Q: A tyrosine sits in a loop just past one of the target's helices, with a nanobody's side chains gathered around it. The target is a Bacillaceae protein with an HNH endonuclease signature motif, or possibly one domain of it.

Target: MKFYQLKRKKKKHKISEVERDRCKSYFYYGCAYCGLSEIDHFKVNNQKLHLDHVDPSGANDLSNNVPACKSCNSSKGTNSLYSWYLNKSFYRLERYDLLLKWLNEDYKIALE

Starting nanobody: EVQLVESGGGLVQAGGSLRLSCVASGIKYPSFYMAWYRQPPGNERDWVATIGFNRTKYADSVKGRFTVSRDNAKNTLYLQMNSLEPEDTATYYCWDALNEIWGQGTLVTVSS

Predicted complex (target, then binder):
């Protein structure tokens, strides 16, 4: 009993396929920052959207992950969301509000 | 396997209404994101409406006329189409994002 529980980490750091779907669904299967759809992203980059850490030093779970296109991920780098996003030409208040709702609360609805 | 079957298409006069259904079968993990697309004769497939996480989004050309909804108990996605115009003539497809599948489509023809 104790060996089994000690070998299994109690913290969940891996986002499941279902949780990934729920996260992407929350953002309309598009980049949380610029709105580029995953379908269109795939046409250009031959890749699906990745879930990227909003705070690079933050948690490894849904509370710190959003779907991002390759361009936004590269542009943001290690910068904070606030300082980076508000200066972007594609900034939209409604997207920023959705990001904050997800990061602060709504990610919990997507948990298994 | 997951299979999507659209129904409810047909011939209707301009100004009329139709309700499309997309019934999903064999679903073990239904996507939180489903969408309607349409392919007008001789044209590319265009996005029409999306439902994800209980939020809906519409192409500008159909806002106020079309309504997407979902009945999770029946595994069915609906598209209510009102005030139909000849430009709405197309084969309508549903899409399930997690399972990456399309239905076979249902033809809608709007006569003047």
């Amino acid at each position: 009993m104790k060996f089994y529980q000690l070998k299994r980490k109690k913290k969940k750091h891996k986002i499941s396929e279902v949780e990934r779907d729920r996260c992407k669904s929350y953002f309309y299967y598009g980049c949380a920052y610029c709105g580029l759809s995953e379908i269109d992203h795939f046409k250009v980059n031959n890749q699906k959207l990745h879930l990227d850490h909003v705070d690079p030093s933050g948690a490894n779970d849904l509370s710190n992950n959003v779907p991002a296109c390759k361009s936004c991920n590269s542009s943001k780098g290690t910068n904070s969301l606030y300082s980076w996003y508000l200066n972007k030409s594609f900034y939209r208040l409604e997207r920023y509000d959705l990001l904050l709702k997800w990061l602060n609360e709504d990610y919990k609805i997507a948990l298994e | 396997e997951v299979q999507l079957v659209e129904s409810g298409g047909g011939l209707v006069q301009a100004g009329g209404s139709l309700r499309l259904s997309c019934v999903a079968s064999g679903i073990k993990y239904p996507s939180f994101y489903m969408a309607w697309y349409r392919q007008p004769p001789g044209n590319e497939r265009d996005w029409v409406a999306t439902i994800g996480f209980n939020r809906t989004k519409y192409a500008d050309s159909v806002k106020g006329r079309f309504t997407v909804s979902r009945d999770n108990a029946k595994n069915t996605l609906y598209l209510q189409m009102n005030s139909l115009e000849p430009e709405d003539t197309a084969t309508y497809y549903c899409w399930d994002a997690l399972n990456e599948i399309w239905g076979q489509g249902t033809l809608v023809t709007v006569s003047s």

How are edits to this binder judged?

A: Every structure and outcome comes from a prediction model, with nothing measured in a lab. Each round is compared with the template, meaning the best design so far. Numbering runs sequentially along each chain, without an antibody scheme.

Q: Round 1 is G52L in the binder's CDR2, where the glycine has no steady contact. How does this variant bind compared with the template?

A: It is predicted to bind far more weakly. The model cannot place it reliably, perhaps because leucine is too bulky for the space near target S25 and Y28.

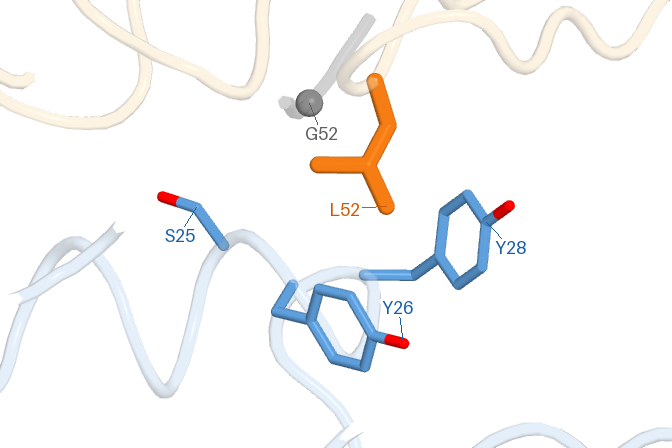
G52L beside target S25, Y26 and Y28, with the old side chain gray, the new one orange and target residues blue. Each close-up shows one of several predicted models, with close polar atoms joined by dashes; only those that persist from model to model count as bonds in the text.

Q: Round 2 is S31N in CDR1. The serine hydrogen-bonds to target D21. Does the edit sacrifice binding strength?

A: Yes, predicted strength drops, and the pose becomes uncertain. Asparagine can also donate a hydrogen bond, but may be too long to fit here.

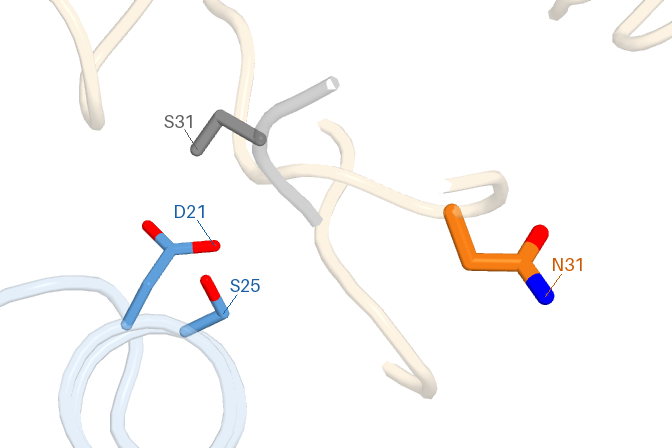
S31N overlaid on the template's pose, near target D21 and S25.

Q: Round 3 combines F32L, R55K and L98I. Binder F32 rests on target R22, its backbone bonding to D21. Binder R55 lies against target Y26 and Y28, hydrogen-bonding to the former's backbone and to the latter. Binder L98 touches target E17 and D21. What do these edits do to binding?

A: They severely impair predicted binding, leaving no dependable pose. Losing phenylalanine's flat ring or arginine's guanidinium group could matter, but no single edit can be blamed.

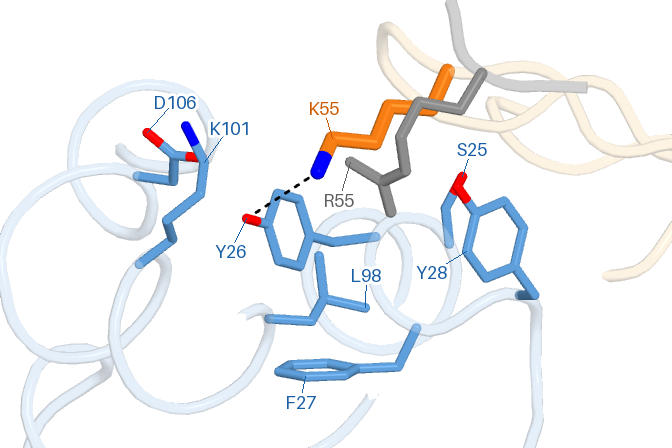
R55K, with target residues including Y26, F27 and Y28.

Q: Round 4 is A97S in CDR3, where alanine touches target Y29. Does it raise, lower or preserve binding?

A: It lowers computed binding, and the binder's placement becomes doubtful. A polar hydroxyl probably suits that aromatic ring less than a nonpolar surface does.

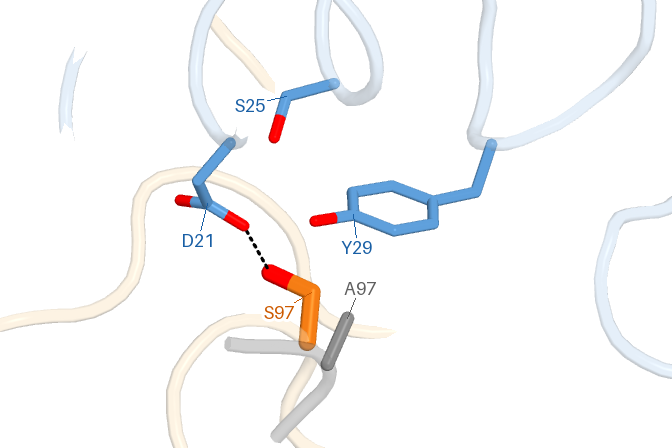
A97S near target D21, S25 and Y29.

Q: Round 5 is F32P, replacing the CDR1 residue that meets target R22 and bonds through its backbone to D21. Is this variant going to bind worse?

A: Yes, far worse in the prediction, with no settled pose. Proline lacks both the aromatic ring and a backbone NH, and may also distort the loop.

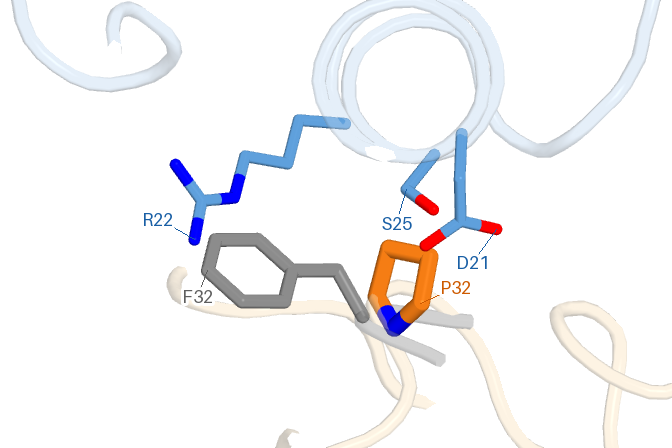
F32P overlaid on the template's pose, near target D21, R22 and S25.

Q: Round 6 is F53V in CDR2. The phenylalanine nestles among target R22, S25, Y26 and I109. Does the variant show enhanced affinity?

A: No, predicted affinity is greatly diminished, and no clear pose emerges. Valine is hydrophobic but probably too short to span that patch.

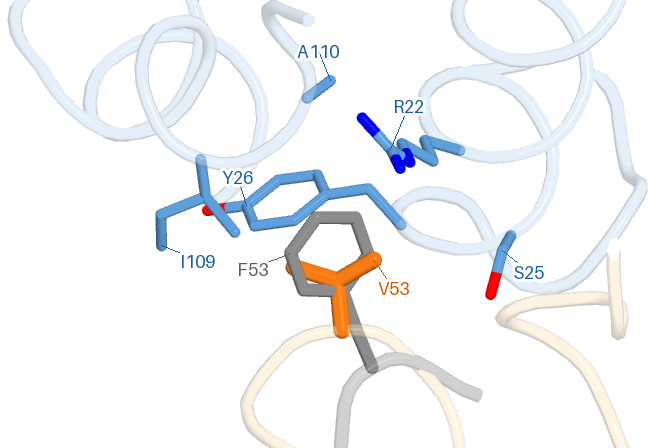
F53V beside target R22, S25, Y26 and I109.

Q: Round 7 is G52T, again at the glycine without a steady contact. How does this variant compare with the template?

A: It is predicted to bind far more tightly and becomes the template. T52 hydrogen-bonds to the backbone of target S25 and leans on Y28. Threonine seems compact enough to fit where leucine does not, and brings a hydroxyl to pair with the backbone near the helix's end.

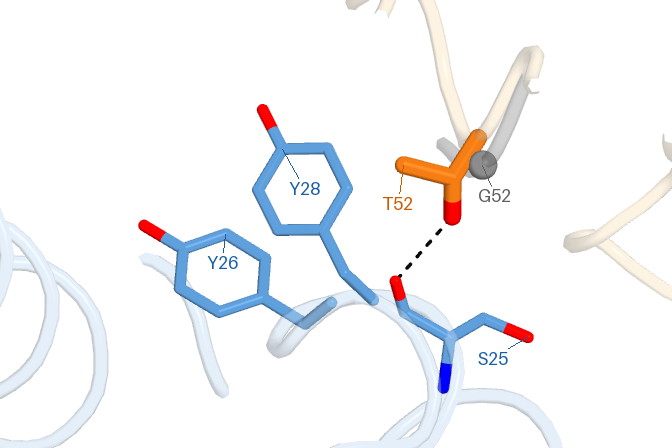
G52T beside target S25, Y26 and Y28.

Q: Round 8 combines Y33I, F53Y and E100L. In CDR1, binder Y33 lies against target S25, Y28 and Y29, with a backbone hydrogen bond to S25. Binder F53 meets target R22, S25, Y26 and I109, and binder E100 in CDR3 forms a salt bridge with target K48. Is strength sacrificed?

A: Yes, a great deal of predicted strength is lost, along with any trustworthy pose. Removing a broad ring and a charge pair could both hurt, but this round cannot separate the edits.

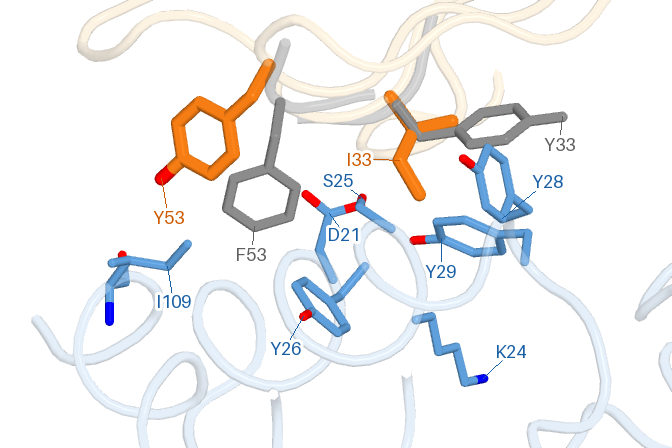
F53Y and Y33I overlaid on the template's pose, with target residues including S25, Y26, Y28 and Y29.

Q: Round 9 is F53Y alone, at that same patch of target R22, S25, Y26 and I109. What does it do to binding?

A: It enhances predicted binding and joins the template. The ring still contacts target S25, Y26 and I109, and Y53 adds a hydrogen bond to the backbone of R22, presumably through its hydroxyl. Round 8's loss therefore probably involves Y33I, E100L or both.

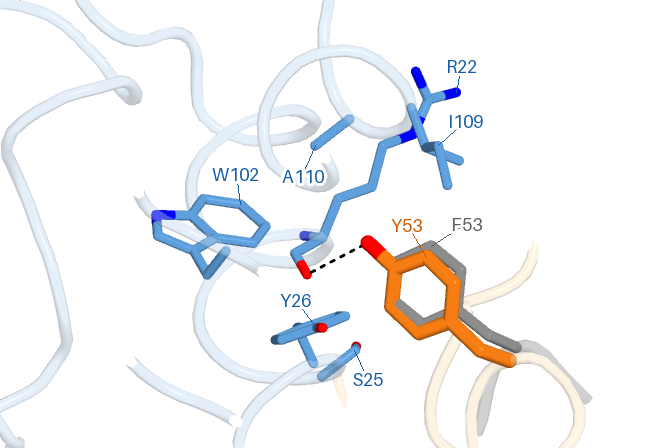
F53Y beside target R22, S25, Y26 and I109.

Q: Round 10 is Y53R, replacing the tyrosine that bonds to target R22's backbone and touches S25, Y26 and I109. Does binding rise, fall or hold?

A: Computed binding falls steeply, and the model finds no convincing placement. Arginine probably fills the patch poorly, and brings positive charge close to target R22.

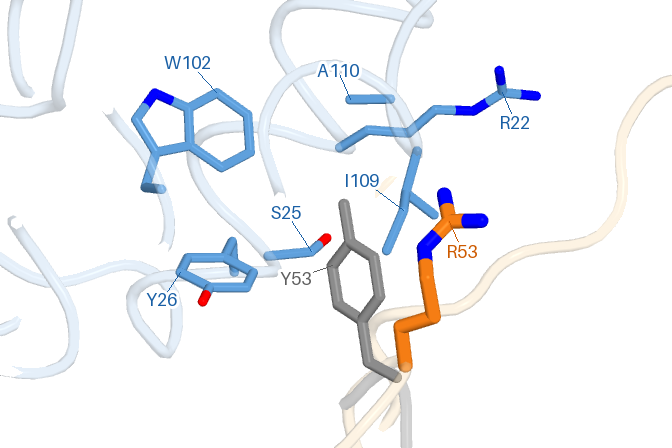
Y53R overlaid on the template's pose, near target R22, S25, Y26 and I109.

Q: Round 11 makes T52H, Y53F and N54D in CDR2. Binder T52 and Y53 bond to the backbone of target S25 and R22, respectively, while binder N54 has no steady contact. Will this variant bind worse?

A: Yes, it is expected to bind much worse, and its pose is unresolved. Both hydroxyls are gone and histidine may crowd position 52, though each edit's share is unknown.

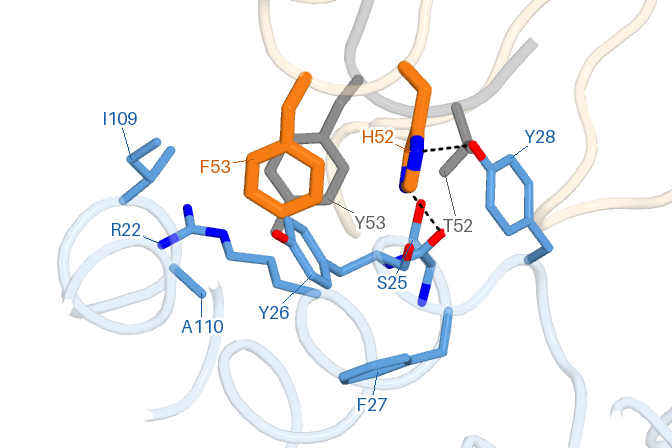
Y53F and T52H, with target residues including R22, S25, Y26 and Y28.

Q: Round 12 is K57R in CDR2, where lysine rests against target Y28. Is affinity enhanced?

A: No, predicted affinity is comparable, so the template keeps lysine. Arginine touches the same tyrosine, suggesting that either long, positive side chain can serve.

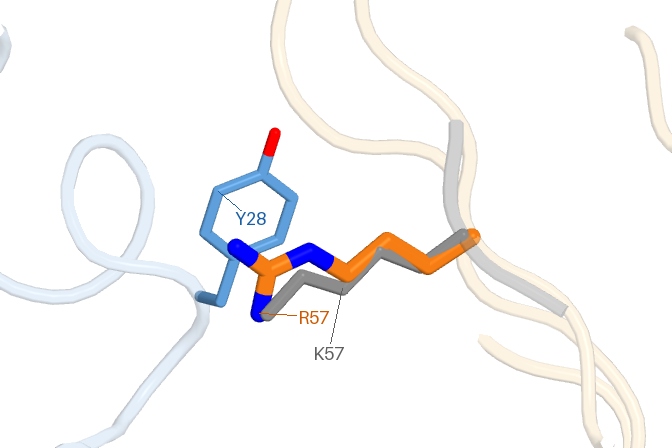
K57R beside target Y28.

Q: Round 13 is A97G, removing the methyl group that touches target Y29. How does this variant bind relative to the template?

A: It is predicted to bind much more weakly, with an uncertain pose. Glycine leaves no side chain for the ring and may make CDR3 too flexible.

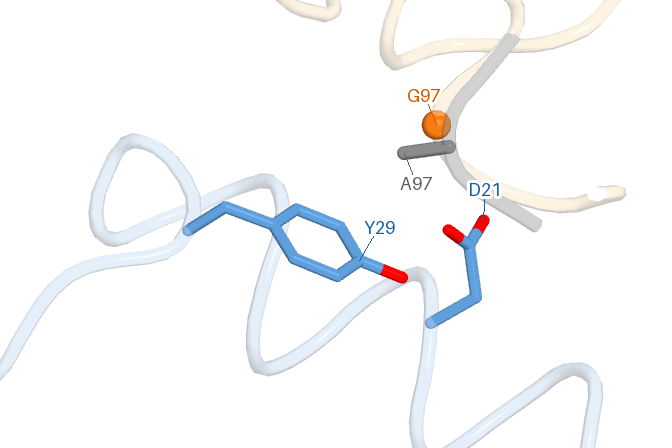
A97G overlaid on the template's pose, near target D21 and Y29.

Q: Round 14 is Y53K, again replacing the ring that sits by target S25, Y26 and I109 and bonds to R22's backbone. Does it cost strength?

A: Yes, predicted strength drops sharply. K53 only grazes target I109, and binder T52 loses its bond to the backbone of target S25. The aromatic ring apparently helps hold its neighbour in place too.

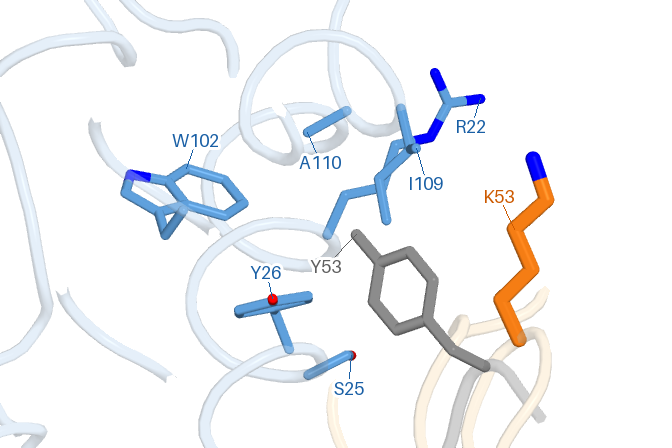
Y53K beside target R22, S25, Y26 and I109.

Q: Round 15 is S31Y, at the serine that starts out hydrogen-bonded to target D21. What happens to binding?

A: Modelled binding is heavily impaired, and no reliable pose remains. Taken with S31N, this suggests little room for anything larger than serine.

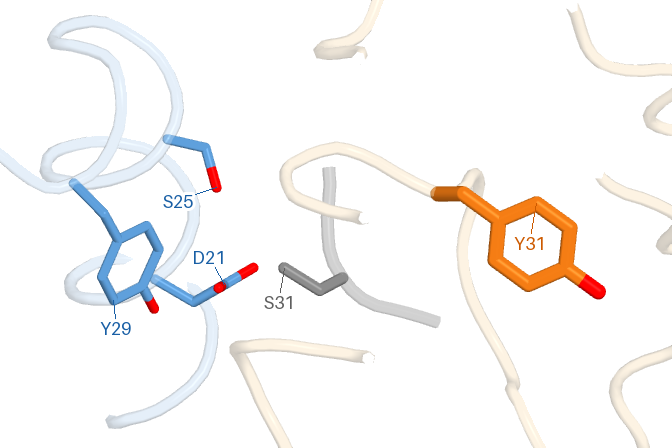
S31Y overlaid on the template's pose, near target D21, S25 and Y29.

Q: Round 16 combines Y53F, K57I and A97S. Binder Y53 bonds to target R22's backbone, binder K57 touches target Y28, and binder A97 touches target Y29. Do they raise, lower or preserve binding?

A: They lower predicted binding greatly, leaving the placement unclear. Y53F undoes an earlier gain and A97S is unfavorable alone, so both may contribute. The effect of K57I is unknown.

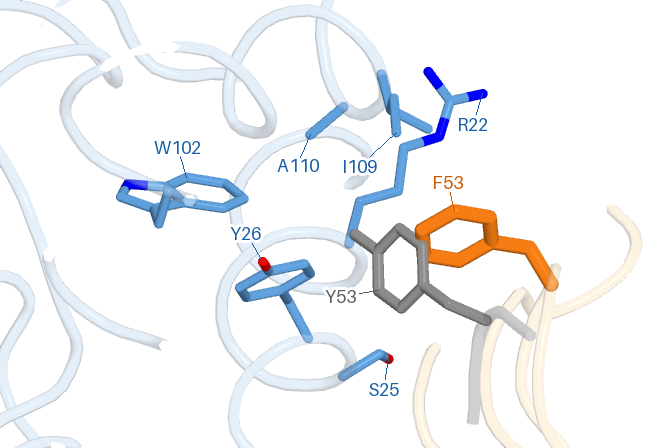
Y53F beside target R22, S25, Y26 and I109.

Q: Round 17 combines Y29I, Y33E and R55L. Binder Y29 in CDR1 touches target V18, and binder Y33 lies against target S25, Y28 and Y29. Binder R55 contacts target Y26 and Y28, bonding to Y26's backbone. Is binding going to be worse?

A: Yes, far worse by prediction, without a credible pose. Stripping away aromatic surface and arginine's hydrogen bonding together is a plausible cause, but no edit is isolated.

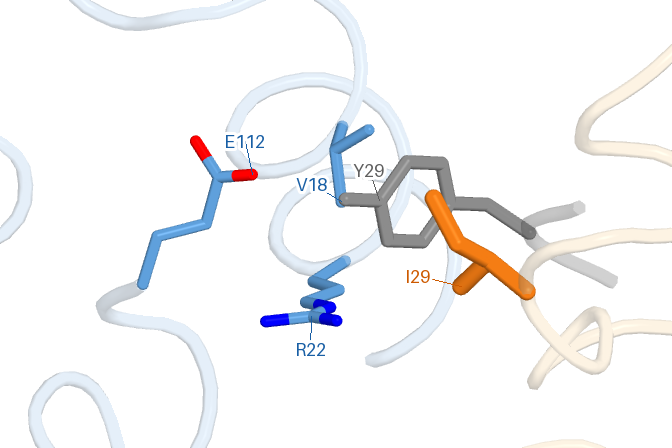
Y29I overlaid on the template's pose, near target V18, R22 and E112.

Q: Round 18 combines P30E, K57R and A97P. Binder P30 in CDR1 has no steady contact, binder K57 touches target Y28, and binder A97 touches target Y29. Is affinity enhanced over the template?

A: Yes, predicted affinity is enhanced, and all these edits are kept. E30 has no steady contact either, while R57 and P97 retain their predecessors' partners. Binder Y37, W95 and W102 gain contact with target I39. Binder F32 loses its backbone bond to target D21, and binder L98 leaves target E17.

K57R changes little alone, which points toward the other edits or the combination. Proline might stiffen CDR3 while offering a nonpolar surface, but the contacts do not establish the cause.

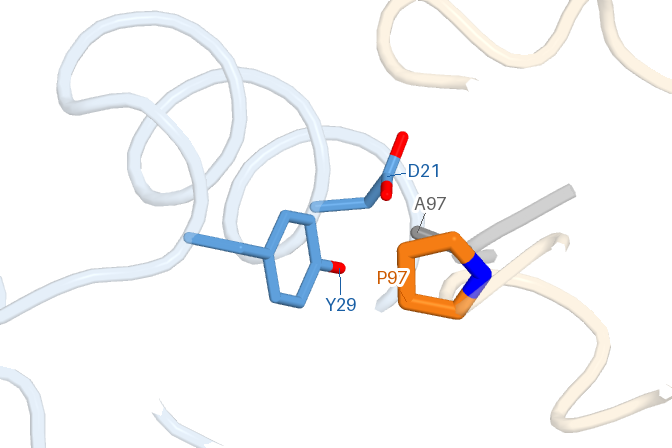
A97P near target D21 and Y29.

Q: Which design is best overall?

A: The round 18 design, carrying P30E, G52T, F53Y, K57R and A97P. It is predicted to bind far better than the start, with a confidently modelled interface.

Final sequence: EVQLVESGGGLVQAGGSLRLSCVASGIKYESFYMAWYRQPPGNERDWVATITYNRTRYADSVKGRFTVSRDNAKNTLYLQMNSLEPEDTATYYCWDPLNEIWGQGTLVTVSS

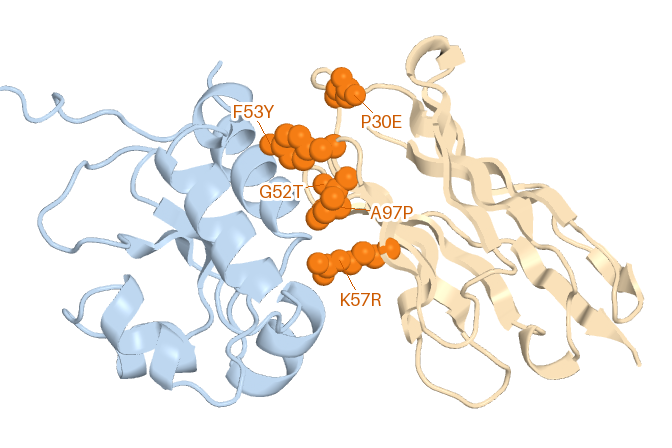
The final complex, with the target pale blue, the binder pale orange and side chains that differ from the start as orange spheres.

Q: What does this target want from a binder?

A: The predictions favor close packing along target R22 to Y29, supported by hydrogen bonds to its backbone. At binder position 52 they favor compact, polar threonine, reaching target S25. At binder 53 they favor an aromatic ring against target Y26 and I109, preferably tyrosine, which also bonds to R22's backbone. Binder 31 does best as serine, binder 97 with a small nonpolar side chain, and binder 57 accepts lysine or arginine.

The best model also retains binder Y29, F32 and Y33 as aromatic contacts, binder R55 against target Y26 and Y28, and binder E100 paired with target K48, while binder Y37, W95 and W102 cover target I39. The individual importance of most of these is untested.

The predictions disfavor bulk at binder 31 and 52, proline at 32, short or positively charged side chains at 53, and serine or glycine at 97.